# A nanobody against an Rrf2 family repressor

The nanobody covered a patch of loops, helix ends and short pieces of strand on its target, an Rrf2 family nitric oxide-sensitive transcriptional repressor from Alphaproteobacteria. This surface included a charged loop, a hydrophobic patch and an extended C-terminal tail. All structures and effects on binding described here were computed with a model, not measured.

Target sequence: MRLTKFTDYSLRVLMYAAMHEDRLVTIEETAEINAISRAHVKKVVMSLTRQGYLRGQRGRSGGFTLAMHPSQINLGKLIRQTEPDFRLVECLGPDNACALTPVCRLPRMMKRALAAFVAVFDAHTLADAITGKVTL

Starting nanobody: QVQLVESGGGLVQPGGSLRLSCAASGSTSYLGRMGWYRQAPGEQRESVASMSSIGIIKYADSVKGRFTISRDNAKNTVALQMNSLKPEDTAVYYCHAISYPGGRRYRYWGQGTQVTVSS

Numbering is sequential along each chain and follows no antibody scheme. In the starting complex, the binder's CDR2 ran alongside target residues V134 to L136, while CDR3 lay against the target stretch from T65 to H69. All three CDRs reached the charged loop, which carries the target's E21 and D22. Each step mutated the best design so far and was compared with it.

## CDR3 and CDR1 around the target's E21 and Q72

The first step was Y100F, in CDR3. The tyrosine hydrogen-bonded to target E21 and lay against target E21, L66, A67, M68 and H69. The mutation was predicted to destabilize the complex severely, and tyrosine stayed. The model could no longer place the binder with confidence. Since phenylalanine lacks only the hydroxyl, the likely cause was the loss of that group's hydrogen bond to the glutamate.

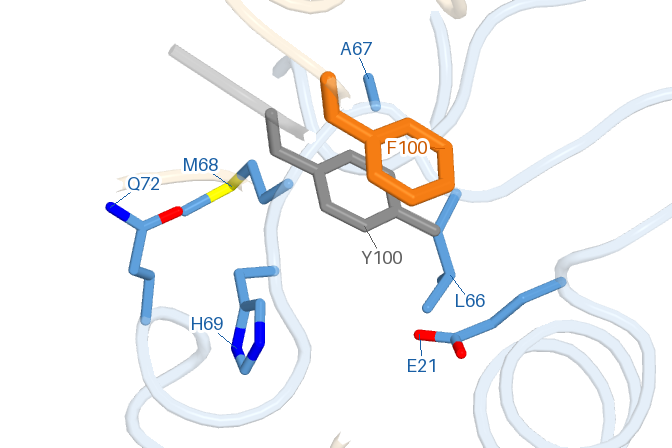
Y100F, with the old side chain in gray, the new one in orange, and target residues E21, L66, A67, M68, H69 and Q72 in blue. The close-ups each come from a single predicted structure, whose polar contacts are dashed; a bond that most other predictions lack is treated as absent in the text.

I98V shortened another CDR3 side chain, one that rested on target E21. By the model, this variant was far less likely to bind, and it was dropped. There was no reliable pose to inspect, but valine is one carbon smaller and may have been too short to support the packing around the glutamate.

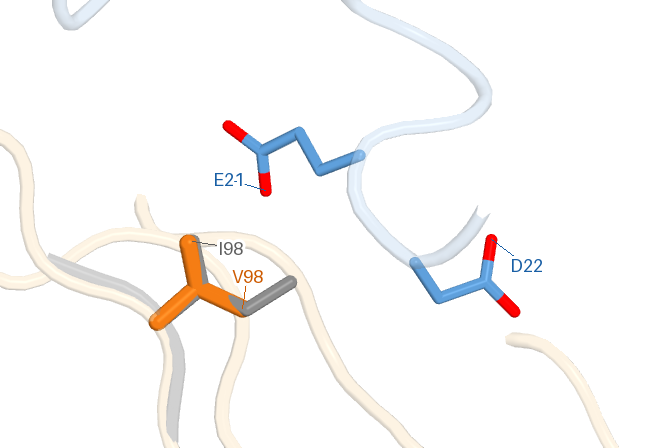
I98V beside target residues E21 and D22.

In CDR1, Y30K replaced a ring that leaned on target Q72. The change was expected to hurt, though less than the previous two, and was not kept. The binder's placement again became uncertain. A flexible, charged lysine was probably a poor substitute for a flat surface against the start of the target helix.

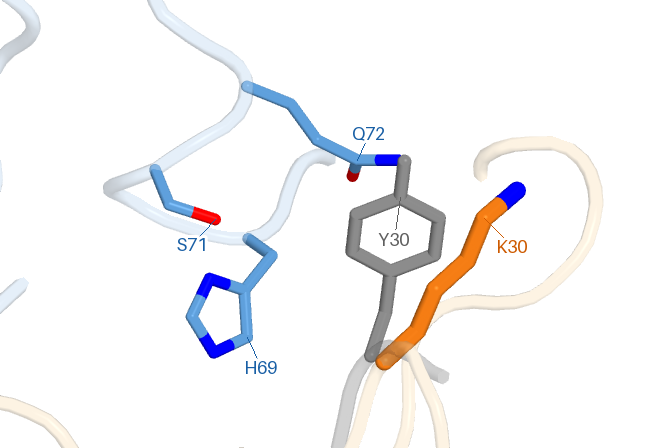
Y30K with target residues H69, S71 and Q72.

## CDR2 at the hydrophobic patch

I54L altered the CDR2 residue that sat against target P70, A127 and I130. It was predicted to stabilize the complex greatly, and the variant became the best design so far. Leucine touched the same three residues, so the contacts alone did not explain the gain. The two side chains have equal size but branch at different carbons, and leucine's shape may have fitted this nonpolar patch more comfortably.

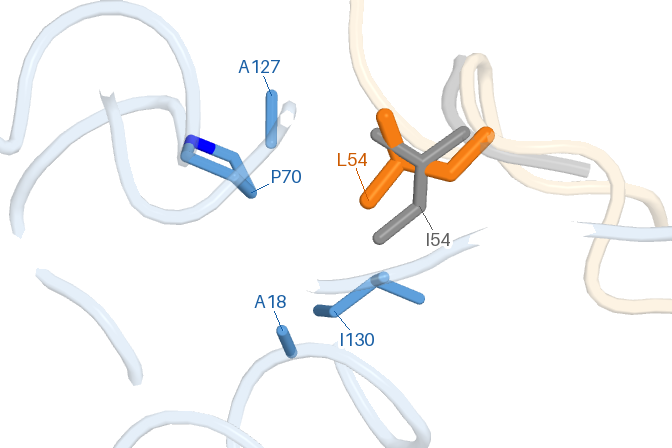
I54L among target residues A18, P70, A127 and I130.

## Polar contacts with the target's E21 and H69

With L54 in place, R105L changed a CDR3 arginine that donated a hydrogen bond to the backbone of target E21 and lay across target T65. The prediction was that this would be very harmful, so arginine was retained. No dependable pose emerged. Leucine has neither arginine's reach nor a side-chain donor, which suggests that the link to the target backbone mattered.

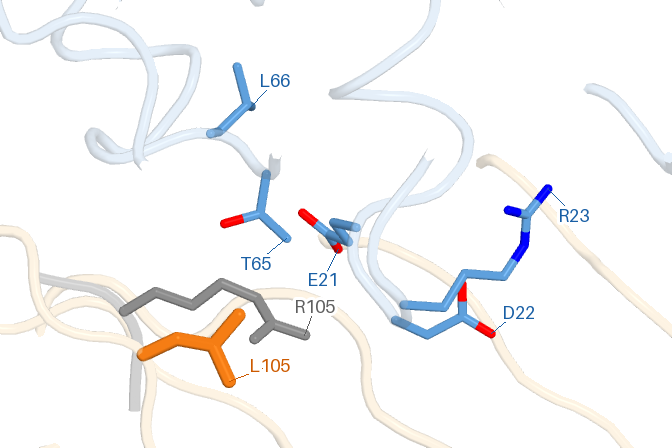
R105L with target residues E21, D22, R23, T65 and L66.

S53D put a carboxylate in CDR2, where serine had hydrogen-bonded to target H69. It was expected to help and was carried forward. The aspartate kept the hydrogen bond and also packed against the histidine, despite lying near the like charge of target E21. Elsewhere, binder M51 met target K133, binder I56 met target V134, and binder R104 formed a backbone hydrogen bond with target A67, while the backbone of binder L31 lost its bond to H69. The benefit could have come from a stronger acceptor for the histidine or from these wider adjustments.

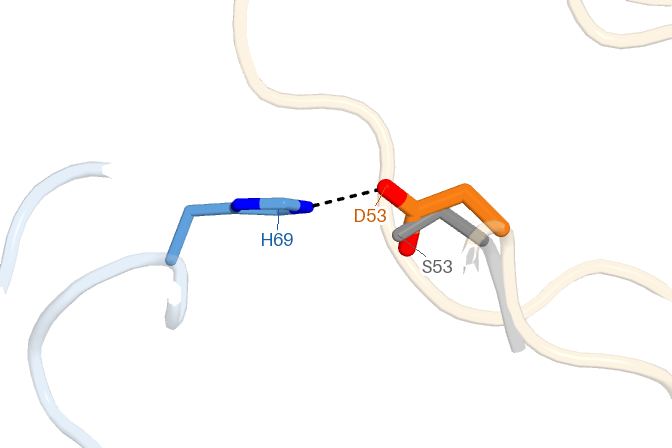
S53D next to target residue H69.

## The rim of the interface in CDR3 and CDR1

P101A replaced a CDR3 proline that had no lasting contact with the target. The model made this variant more likely to bind, and A101 joined L54 and D53 in the best design so far. Alanine made no steady contact either, but binder R104 now packed against target R55, and binder I98 lost a contact with target D22. The effect was presumably indirect, with the loop settling differently once freed from the proline ring.

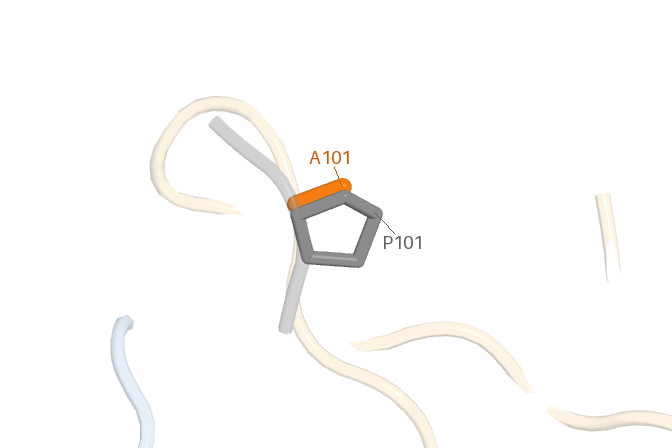
P101A, with no target residue near enough to be drawn.

R107Q exchanged a CDR3 arginine that hydrogen-bonded to the backbone of target D22. It was predicted to be harmless but of no benefit, and was not adopted. Glutamine did not hold on to the target, while binder Y100 picked up a contact with target A67. The arginine's hydrogen bond appeared dispensable, unlike the similar-looking one from binder R105.

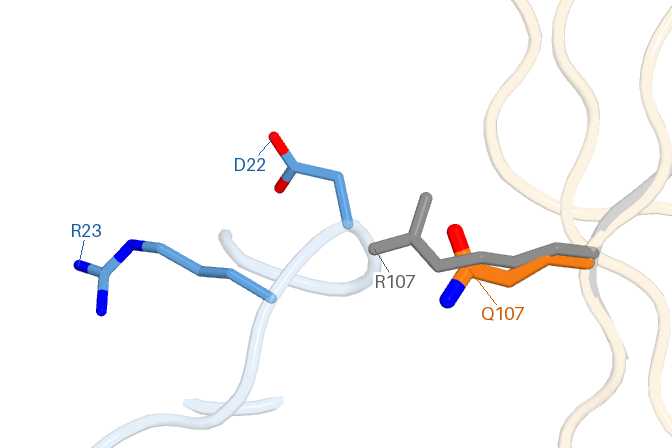
R107Q near target residues D22 and R23.

S99R introduced a long, positive side chain at a CDR3 serine with no steady partner on the target. Predicted binding was essentially unchanged, so serine remained. The arginine found no partner either, and the only addition was binder I98 touching target D22. The new charge was probably not positioned to use the acidic loop.

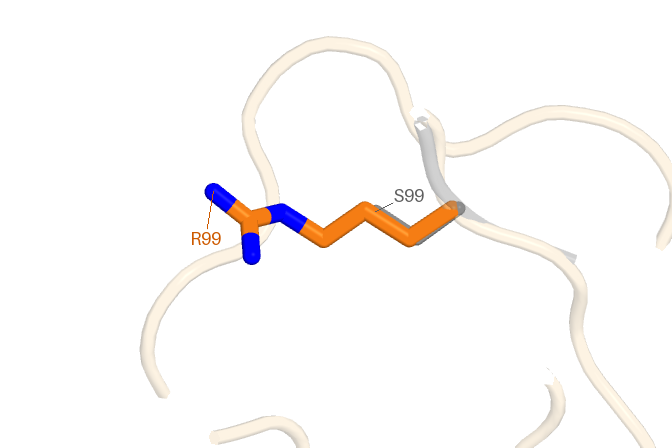
S99R, without any target residue in drawing range.

In CDR1, L31I altered a leucine that only grazed target H69. The variant was about as likely to bind as before, by the model, and was set aside. Isoleucine brushed the histidine just as lightly, and binder I98 again touched target D22. With so little contact, the position of the branch seemed to matter little.

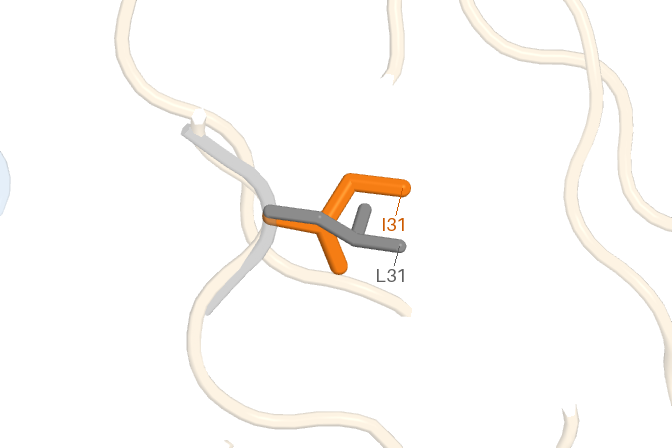
L31I, with no target residue close enough to appear.

## Along the target from L66 to Q72

Y100L returned to the CDR3 tyrosine, which at this stage hydrogen-bonded to target E21 and packed against target E21, L66, M68 and H69. The mutation was expected to hurt badly and was rejected. Leucine still reached M68 and H69 but lost E21 and L66, and binder R104 let go of target R55 and A67. A salt bridge from binder R33 to target E21 and a contact from binder I98 to target D22 did not compensate. Both replacements of this tyrosine removed the hydroxyl, pointing to its bond with E21 as a likely anchor.

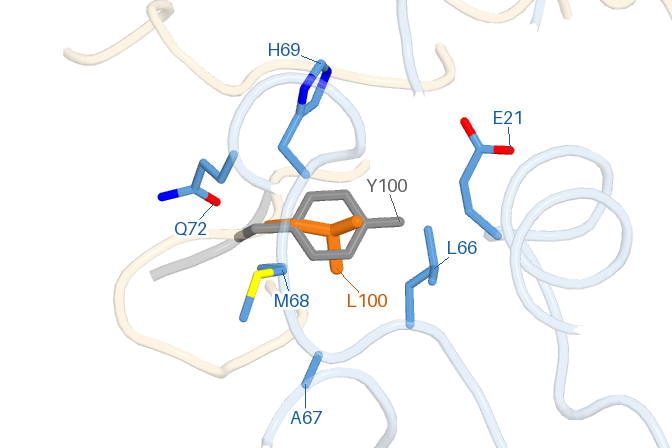
Y100L with target residues E21, L66, A67, M68, H69 and Q72.

G103R added a side chain to a CDR3 glycine that skimmed target R55 and A67. The predicted effect was neutral, and glycine was kept. The arginine lay against target G52 and M68, and binder Y100 gained a contact with target A67. The extra packing may have been offset by the cost of ordering a long, flexible side chain.

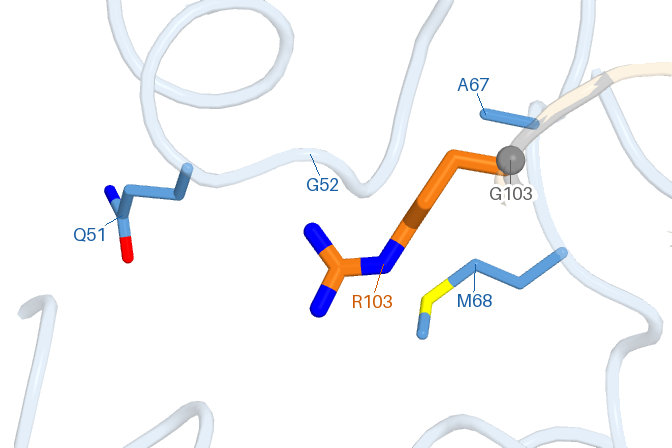
G103R against target residues Q51, G52, A67 and M68.

Y30H revisited the CDR1 tyrosine, which by now rested on both H69 and Q72 of the target. It was expected neither to help nor to hurt, and was not taken forward. Histidine preserved both contacts, and binder Y100 again touched target A67. A smaller, more polar ring was apparently sufficient.

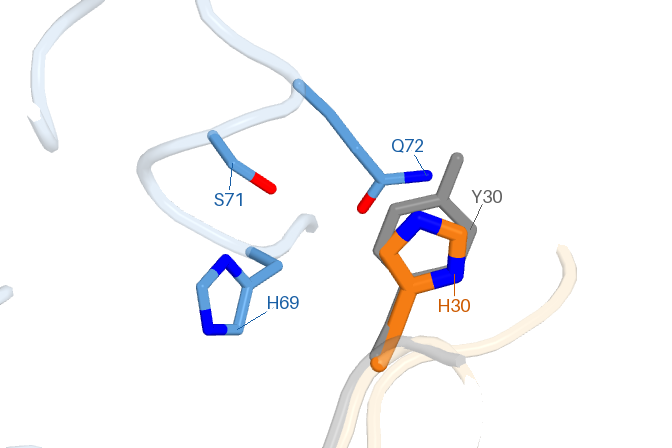
Y30H beside target residues H69, S71 and Q72.

Y30F removed only the hydroxyl from that same tyrosine on target H69 and Q72. This too was predicted to be harmless, leaving the best design so far unchanged. Phenylalanine kept both contacts, with binder I98 also meeting target D22. Together, the variants suggested that position 30 needed a flat ring but no hydroxyl, although lysine had been tested in an earlier design.

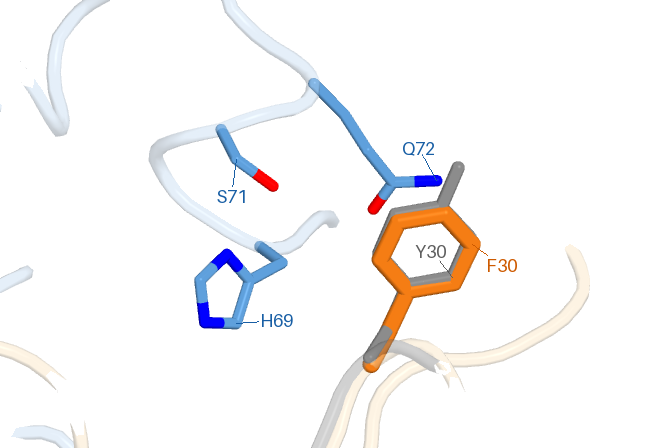
Y30F beside target residues H69, S71 and Q72.

## CDR2 facing the target's E21 and H69

S52I enlarged a CDR2 serine that made only glancing contact with target E21. It was predicted to be strongly destabilizing and was discarded. The model gave no trustworthy placement for this variant. A bulky, branched side chain may have crowded the target or distorted CDR2, so a light contact need not mean there is room to spare.

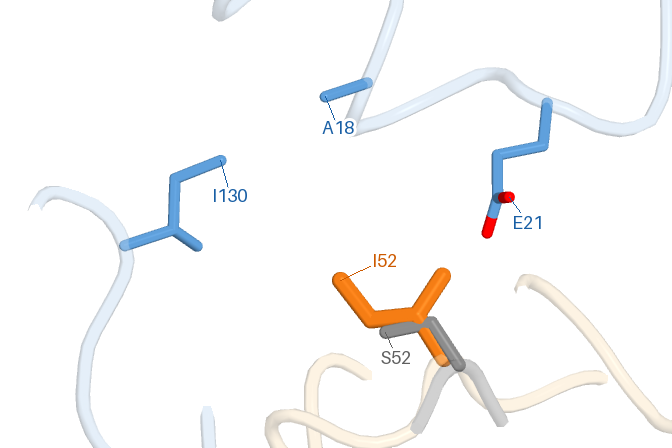
S52I laid onto the earlier design's pose, with target residues A18, E21 and I130.

D53S restored the original serine in place of the aspartate, which hydrogen-bonded to target H69 and sat near target E21. By the model, binding was about equally likely, and aspartate stayed. Serine kept the hydrogen bond, the backbone of binder L31 regained its bond to H69, and binder Y100 touched target A67. Aspartate's earlier advantage was therefore not evident once A101 was present. It may have depended on the surrounding sequence, but the contacts did not settle the question.

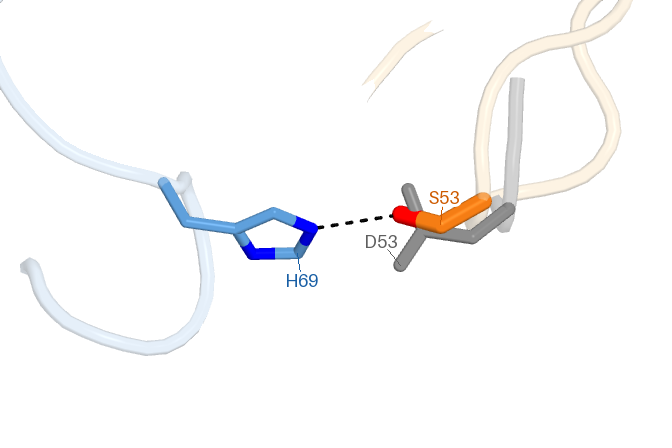
D53S next to target residue H69.

## The whole interface

The best design overall carried S53D+I54L+P101A. It had a confidently modelled interface and was predicted to be far more likely to bind than the starting nanobody, with I54L giving the largest single gain.

Final nanobody: QVQLVESGGGLVQPGGSLRLSCAASGSTSYLGRMGWYRQAPGEQRESVASMSDLGIIKYADSVKGRFTISRDNAKNTVALQMNSLKPEDTAVYYCHAISYAGGRRYRYWGQGTQVTVSS

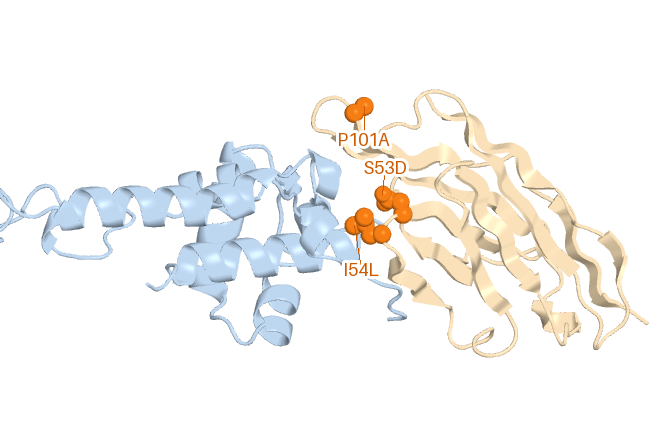
The final complex, with the target in pale blue, the binder in pale orange and the side chains of S53D+I54L+P101A as orange spheres.

The predictions favor a binder that holds the target's hydrophobic patch and charged loop together. In CDR2, they prefer leucine to isoleucine at position 54, against target P70, A127 and I130, and accept aspartate or serine at 53 as a hydrogen-bond partner for target H69. Binder G55 and I57 paired with the backbone of the target's tail, and binder R33 and K58 engaged the charged loop, though none of these four was mutated.

Around target E21, the predictions favor tyrosine at binder position 100, isoleucine at 98 and arginine at 105, combining close packing with hydrogen bonds to the glutamate and its backbone. They also favor alanine over proline at binder position 101 and an aromatic ring at 30. The substitutions tried at binder positions 31, 99, 103 and 107 made little predicted difference. The changes to avoid in the binder, by the model, are lysine at 30, bulk at 52, a shorter side chain at 98, and loss of the hydrogen-bonding groups at 100 and 105.